Designing a minibinder against a DUF5116 domain-containing protein

Our starting design is a 63-residue helical minibinder, set against a DUF5116 domain-containing protein from Bacteroidota.

Target: MKKIFALLMVVSVLASCEEDVSFNTPAFQARKDNFMWRAKDYSAVYSAVDSTLVLTAFAGFEKVTLTAYPVIIAGTGTSAFFQDTVFDLANNDNATATYSFVDNGLTYLYSTAVKNKANGELVLQNGAIQKPGTISGTFRFDAPYIGTHPNAPERINFQQGVFYEIPISFGPTL

Starting design: QSLFEFLEELMEYFQRHGPPEGRRIIREILDKRLSSKSDEEFRRYLKEFLKKYGIKPKFKLPQ

Predicted complex (target, then binder):
């Protein structure tokens, strides 16, 4: 409950919409197929039971999910920080990236979880300036379409992905 | 609920619960999706899979 309230309080501050204040706000963005992609809503949820971190970001009907295991944490609660870790998003069971969008009520799905058909990297950064209780890092991935819709792009590409000072919620990921 | 909306929810469930086994299971599911010759073949696979893990689909499966 407190984690939800803290997240809601952060969202309320951002909703004040002062244009010159946004340069250091929490961020989740990348270049999707060479175009800027910027999430409007995002979250980070850590489960101590499973040592799993889930980053979720939305841009309208588009969704990116980055999942990693095991994620090493130091400290507790809002004092916690993550150890520097690099995850290969392809060809291992420790991390995945998923991209989806909805168009005319249909879900289109892309994932790095397929064997030998994807690539990517997720980097968790524990720099000297890491803000406690948040997670920052980078990502990139290239993933195939998982569905059968004939007009869907067969692949998607995210490059230069960054997430910066995303507040961490602790507890079950769903 | 569409088949691929359900698949996304199923993947999120396994990615977040039982991490080593869950992620291997997701890879098996996606490999089956990509090797299936039709949506009907894949739906039948999902139905048997859900029985094995006790997860009921939120969408209509072929039966």
């Amino acid at each position: 409950m407190k984690k939800i309230f803290a997240l809601l309080m952060v969202v309320s501050v951002l909703a004040s919409c002062e244009e010159d204040v946004s340069f250091n706000t929490p961020a989740f963005q990348a270049r999707k197929d060479n175009f800027m992609w910027r999430a409007k809503d995002y979250s980070a949820v850590y489960s101590a039971v499973d040592s799993t971190l889930v980053l979720t970001a939305f841009a309208g009907f588009e969704k990116v999910t980055l999942t990693a295991y095991p994620v090493i944490i130091a400290g507790t609660g809002t004092s916690a920080f993550f150890q520097d870790t690099v995850f290969d998003l392809a060809n291992n069971d420790n991390a995945t990236a998923t991209y989806s969008f909805v168009d005319n009520g249909l879900t289109y799905l892309y994932s790095t979880a397929v064997k030998n058909k994807a690539n990517g990297e997720l980097v968790l950064q524990n720099g000297a300036i890491q803000k406690p209780g948040t997670i920052s890092g980078t990502f990139r991935f290239d993933a195939p379409y998982i569905g059968t819709h004939p007009n869907a792009p067969e692949r998607i590409n995210f490059q230069q992905g960054v997430f910066y000072e995303i507040p961490i919620s602790f507890g079950p990921t769903l | 609920q569409s088949l691929f909306e359900f698949l996304e929810e199923l993947m999120e469930y396994f990615q977040r619960h039982g991490p080593p086994e869950g992620r291997r299971i997701i890879r098996e599911i996606l490999d089956k999706r990509l090797s299936s010759k039709s949506d009907e073949e894949f739906r039948r696979y999902l139905k048997e899979f859900l029985k094995k893990y006790g997860i009921k689909p939120k969408f209509k499966l072929p039966q």

The binder's first helix lies along target strands carrying K63, T67, S100, T107 and L109. Its second helix meets target loops around D93, A113, V114 and I146. Every structure and every change in binding here is computed, not measured. Each round mutates the template, meaning the best design so far, and is compared with it.

1. Could you tell me how F4D/H17N/P57L affects recognition of the target? Result: Predicted recognition suffers, and the template stays. Binder F4 rests against target T107 and G147, while H17 and P57 have no lasting contacts. The variant cannot be placed reliably, and we cannot single out one mutation as the cause.

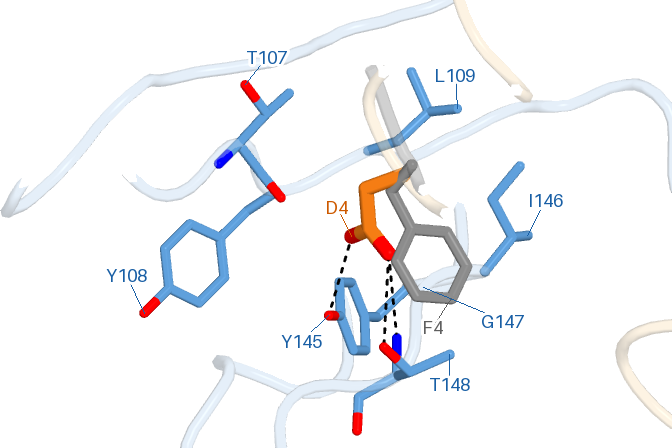
F4D near target T107, L109 and G147, with the old side chain gray, the new one orange and target residues blue. Each close-up shows one of several predicted models, with close polar atoms joined by dashes; some don't hold up in repeat predictions, and the text doesn't count them.

2. Is E12F/P20T/R24K/D39E predicted to bind more strongly? Result: No, it appears to bind more weakly and is set aside. Binder E12 forms a salt bridge with target K63, and P20 leans on target Y69; R24 and D39 only graze the target. The variant's position is uncertain. Phenylalanine cannot keep the salt bridge, a plausible cost, though the other mutations may contribute.

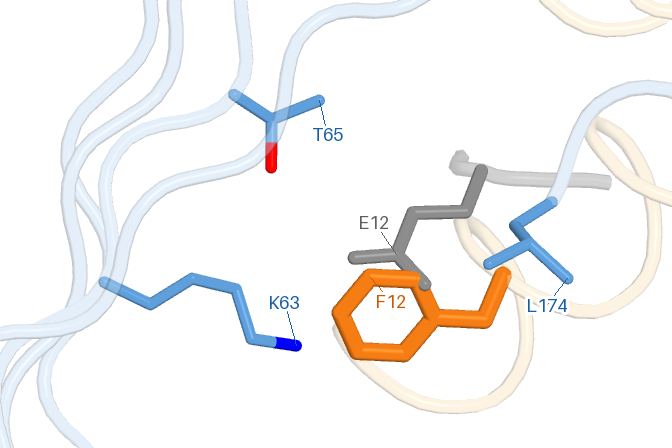
E12F beside target K63, T65 and L174.

3. Where does E12R land relative to the template? Result: Below it in predicted binding, so we keep E12. No dependable binding arrangement emerges. Arginine would put a positive charge beside target K63, probably turning attraction into repulsion.

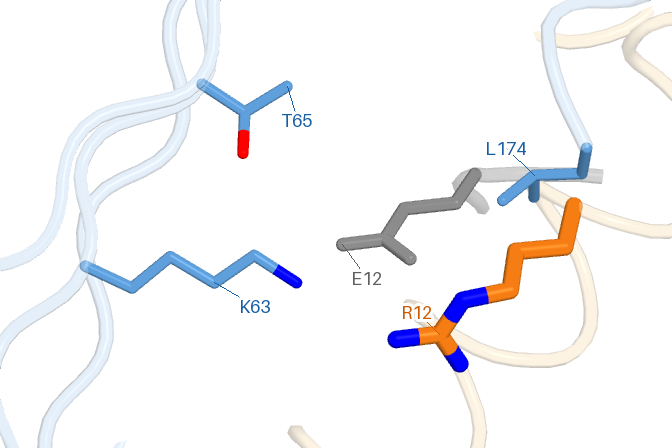
E12R laid onto the earlier design's pose, near target K63, T65 and L174.

4. May I ask whether D31N is bad news for binding? Result: Yes, the prediction worsens, and the template is unchanged. Binder D31 just brushes target K115, and the variant has no clear placement. Losing a negative charge near lysine might matter in this template, but so faint a contact explains little.

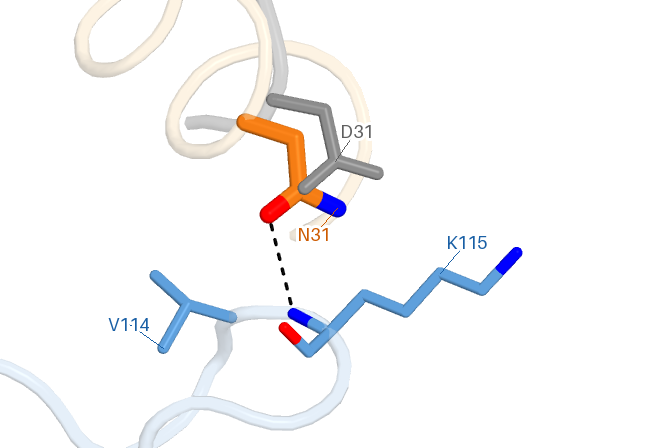
D31N beside target V114 and K115.

5. True or false: E8I would outperform the template. Result: False, it is predicted to underperform and is dropped. Binder E8 hydrogen-bonds to target S100 and lies against target L109. Isoleucine cannot make that bond, and perhaps nothing here compensates, since the variant finds no convincing fit.

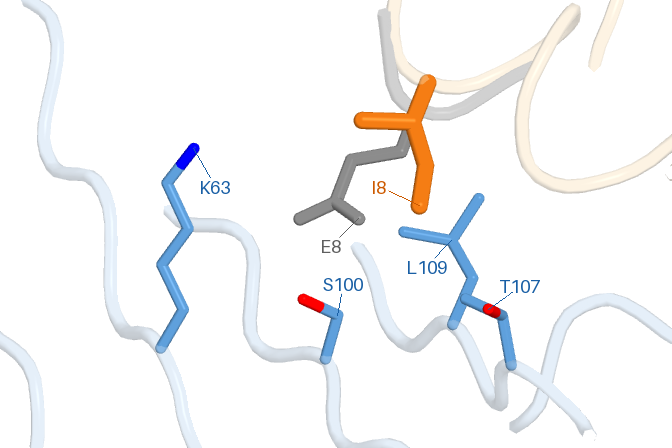
E8I among target K63, S100, T107 and L109.

6. What does F4D/E5S/E8I do to recognition? Result: Predicted recognition improves, and this becomes the template. Binder D4 keeps contact with target T107 but not G147, and S5 only skims T107. I8 gives up the bond to target S100 while staying against L109, a natural hydrophobic partner. Elsewhere, binder D31 gains a hydrogen bond to the backbone of target K115. Since E8I loses alone, its value apparently depends on its neighbours.

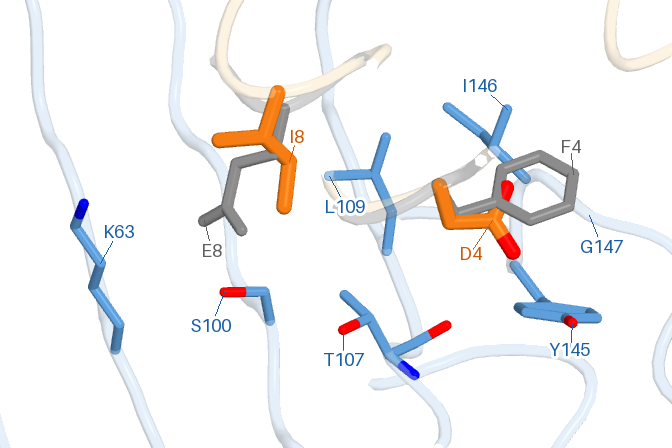
F4D and E8I near target S100, T107, L109 and G147.

7. Is Q15R predicted to bind more strongly? Result: No, it appears far weaker, and we retain Q15. That glutamine touches and hydrogen-bonds to target T67. The longer, charged arginine may be unable to reproduce this fit, and the variant's position is left unresolved.

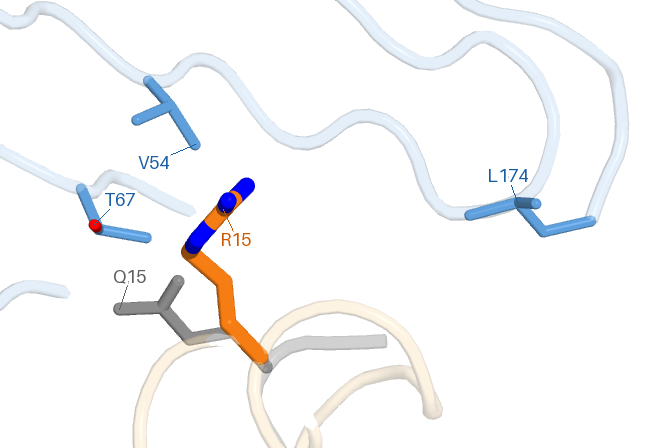
Q15R near target V54, T67 and L174.

8. Where does S2N/Y13W/Q15R/L34M land? Result: Above the template in predicted binding, so all four mutations carry forward. Where binder S2 hardly reaches target T107, N2 nestles against L106 and T107 and hydrogen-bonds to the T107 backbone. R15 trades target T67 for a bond to the L174 backbone. Binder L34 touches target K117; the flexible M34 adds the hydrophobic V114, P144 and I146. Position 13 has no steady contact either way.

Meanwhile, binder D4 gains contact and a backbone hydrogen bond with target L109, while binder L7 loses L109 and P19 leaves target D50 and Y69. This shifted fit may accommodate R15, but no single mutation earns the credit.

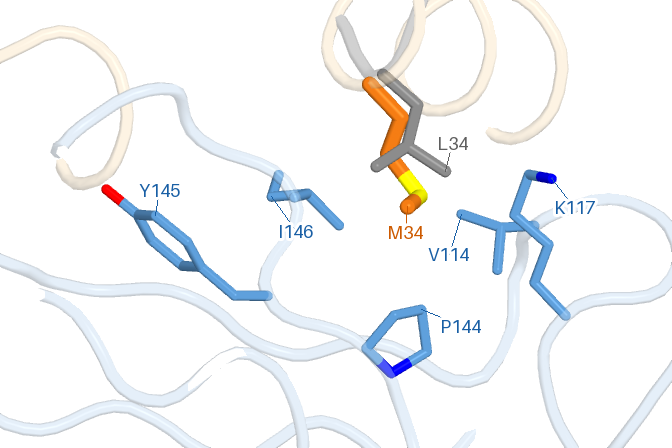
L34M among target V114, K117, P144 and I146.

9. Would R33L be bad news for binding? Result: Yes, very bad in the prediction, so R33 stays. This binder arginine lies along target I146 and G147. Leucine is shorter and uncharged, and the lack of a reliable placement suggests that reach or polarity matters here.

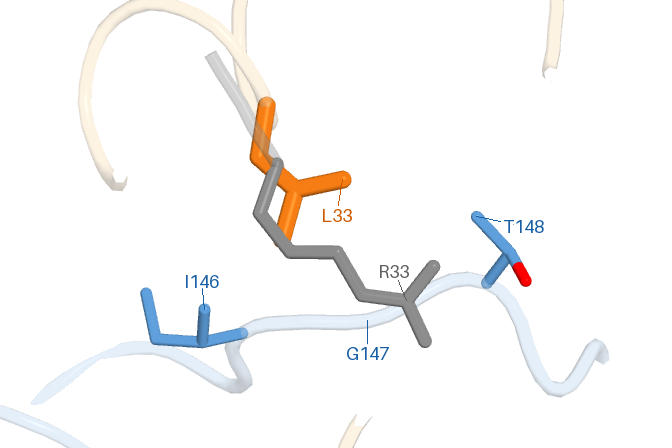
R33L beside target I146, G147 and T148.

10. True or false: D4F would outperform the template. Result: False, it is predicted to fall far short and is discarded. Binder D4 now sits against target T107, Y108 and L109, hydrogen-bonding to the L109 backbone. Phenylalanine's ring cannot supply that bond, and the variant has no settled position. The starting residue apparently no longer suits the remodelled interface.

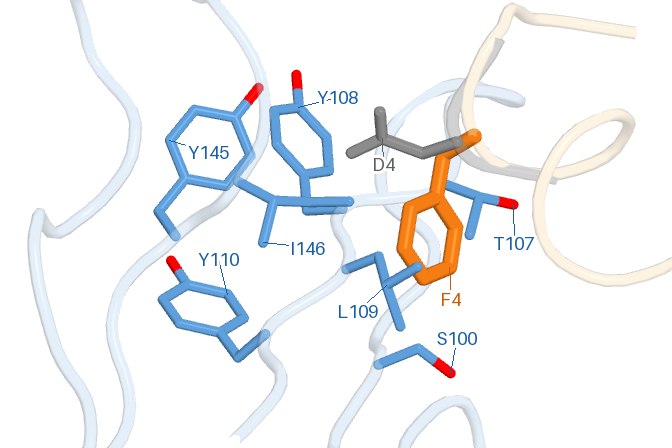
D4F laid onto the earlier design's pose, near target T107, Y108 and L109.

11. How does R27F affect recognition? Result: Predicted recognition suffers badly, and we keep R27. This binder arginine forms a salt bridge with target D93 and touches target A113. A neutral ring cannot pair with aspartate, which may be why no trustworthy complex emerges.

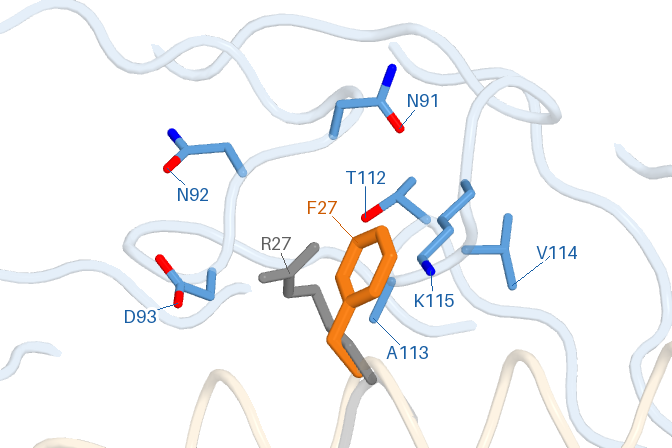
R27F near target N91, N92, D93 and A113.

12. Is K58P predicted to bind more strongly? Result: Yes, it appears stronger and becomes the template. Neither residue at this binder loop position holds on to the target. Elsewhere, binder R15 gains contact with target V54, and R27 hydrogen-bonds to the backbone of target N92. Proline may stiffen the loop, but the contacts reveal no direct cause.

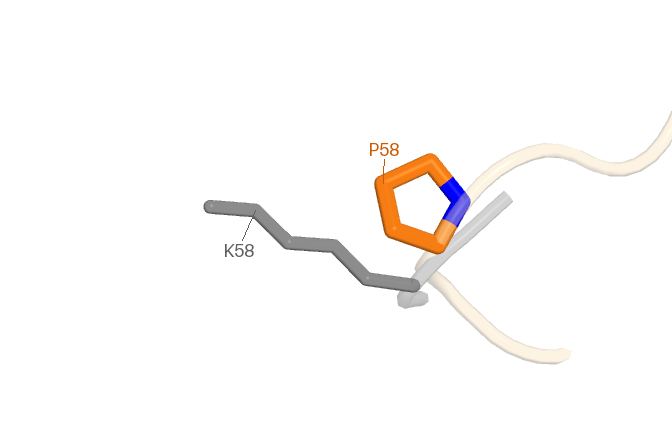
K58P, with no target residue close enough to draw.

13. Where does N2D/R15K/R16D/L30I land? Result: Far below the template in predicted binding, and none of it is kept. Binder N2 and R15 bond to the target backbone at T107 and L174, R16 rests on target T173 and L174, and L30 meets target A113. The variant cannot be positioned with confidence. Shorter side chains at 15 and 16 and added negative charge might hurt, but we cannot separate the effects.

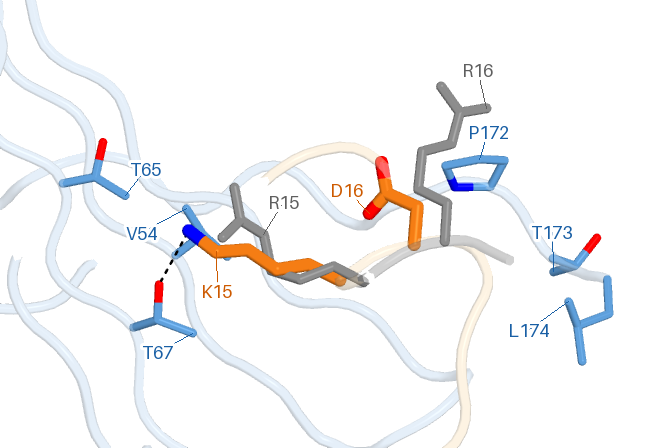
R15K and R16D near target V54, T173 and L174.

14. Is E9Y bad news for binding? Result: Yes, predicted binding falls sharply, so E9 remains. Neither side chain has a persistent target contact, although binder M11 loses its contact with target L109. The first helix may be disturbed, but the contacts do not account for so large a drop.

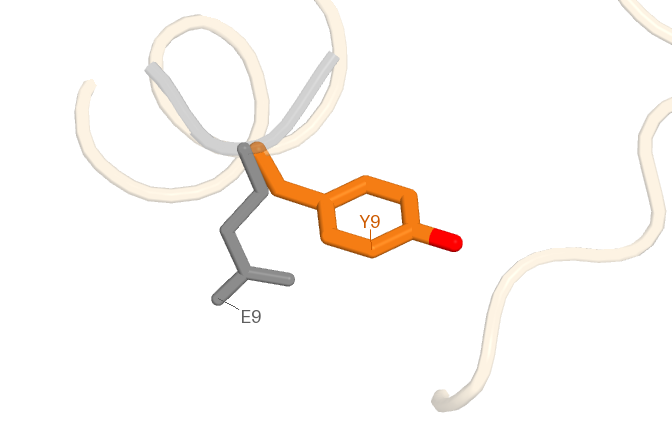
E9Y, with no target residue near enough to show.

15. True or false: D31N would outperform the present template. Result: True, it is predicted to do so, and we adopt it. Binder D31 already hydrogen-bonds to the backbone of target K115. N31 keeps that bond, adds one to the target A113 backbone and touches V114. Its amide can donate as well as accept hydrogen bonds, which suits exposed backbone. The same mutation loses in round 4, perhaps because position 31 only brushes this loop in that template.

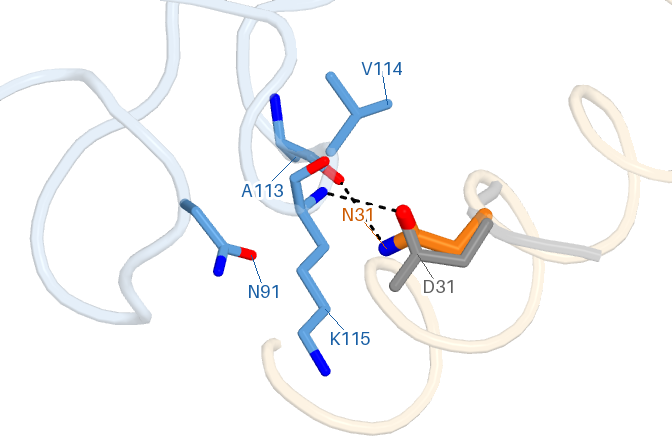
D31N beside target A113, V114 and K115.

16. What happens to recognition with F49Y? Result: Predicted recognition looks essentially the same, and the template stands. This position in the binder's third helix makes no regular target contact with either residue, so the added hydroxyl probably has little to offer.

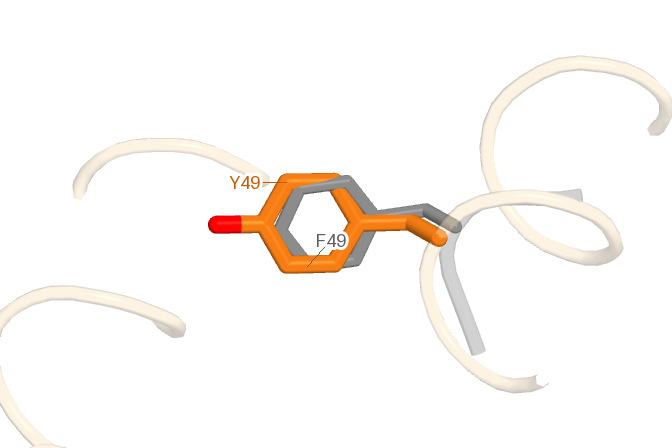
F49Y, with no target residue within drawing range.

17. Is E12F predicted to bind more strongly? Result: No, it appears much weaker and is rejected. Binder F12 keeps the contact that E12 makes with target L174 but loses the salt bridge to target K63. Together with rounds 2 and 3, this suggests that position 12 needs its negative charge.

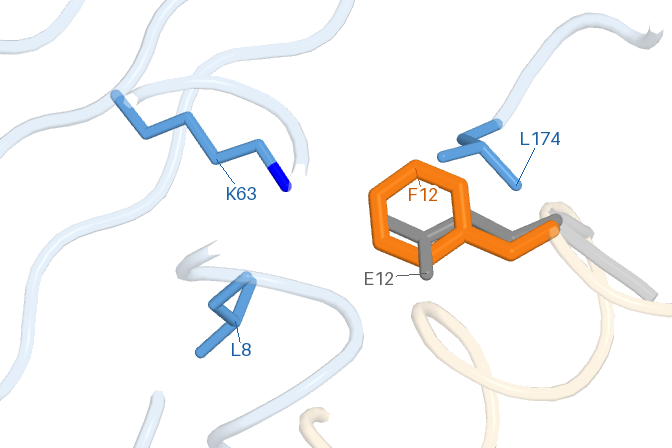
E12F near target K63 and L174.

18. Where does R16K/R24L/S38V land? Result: Far below the template in predicted binding, so it is not carried forward. Binder R16 leans on target L174, R24 only grazes target D93, and S38 has no stable contact. The variant's placement is unclear. R16 is also replaced in round 13, which makes it a suspect, but it is never changed alone.

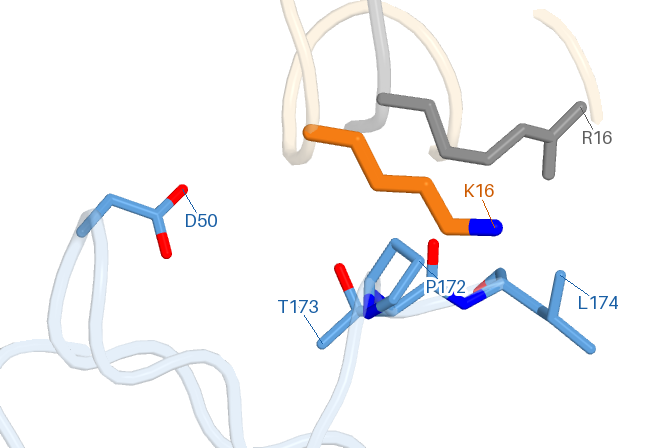
R16K laid onto the earlier design's pose, near target D50, T173 and L174.

The best design overall comes from round 15 and carries S2N/F4D/E5S/E8I/Y13W/Q15R/D31N/L34M/K58P. Its predicted binding is far better than that of the start, and its interface is modelled with confidence.

Final design: QNLDSFLIELMEWFRRHGPPEGRRIIREILNKRMSSKSDEEFRRYLKEFLKKYGIKPPFKLPQ

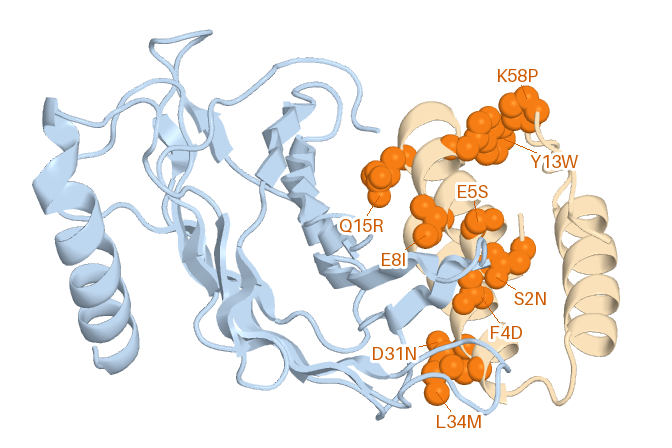
The whole final complex, with the target pale blue, the binder pale orange and side chains that differ from the start as orange spheres.

So what does this target want from a binder? The predictions favor charge partners: binder E12 for target K63, and R27 for target D93. Binder R23 also pairs with target D50, though that position is untested.

They also favor polar side chains that reach the target's backbone: binder N2 at T107, D4 at L109, R15 at L174 and N31 at A113 and K115. Hydrophobic side chains suit the nonpolar patches, with binder I8 and M11 on target L109, and M34 on target V114, P144 and I146. The long binder arginines R33 and R16 lie against target I146 and L174, respectively. Of these, N2, R15 and M34 arrive together, so their individual worth is uncertain.

In this fit, the predictions argue against phenylalanine at binder positions 4, 12 and 27, a positive charge at 12, leucine at 33 and tyrosine at 9. Finally, they favor judging each mutation in context, since E8I, Q15R and D31N each lose in one setting yet belong to the best design.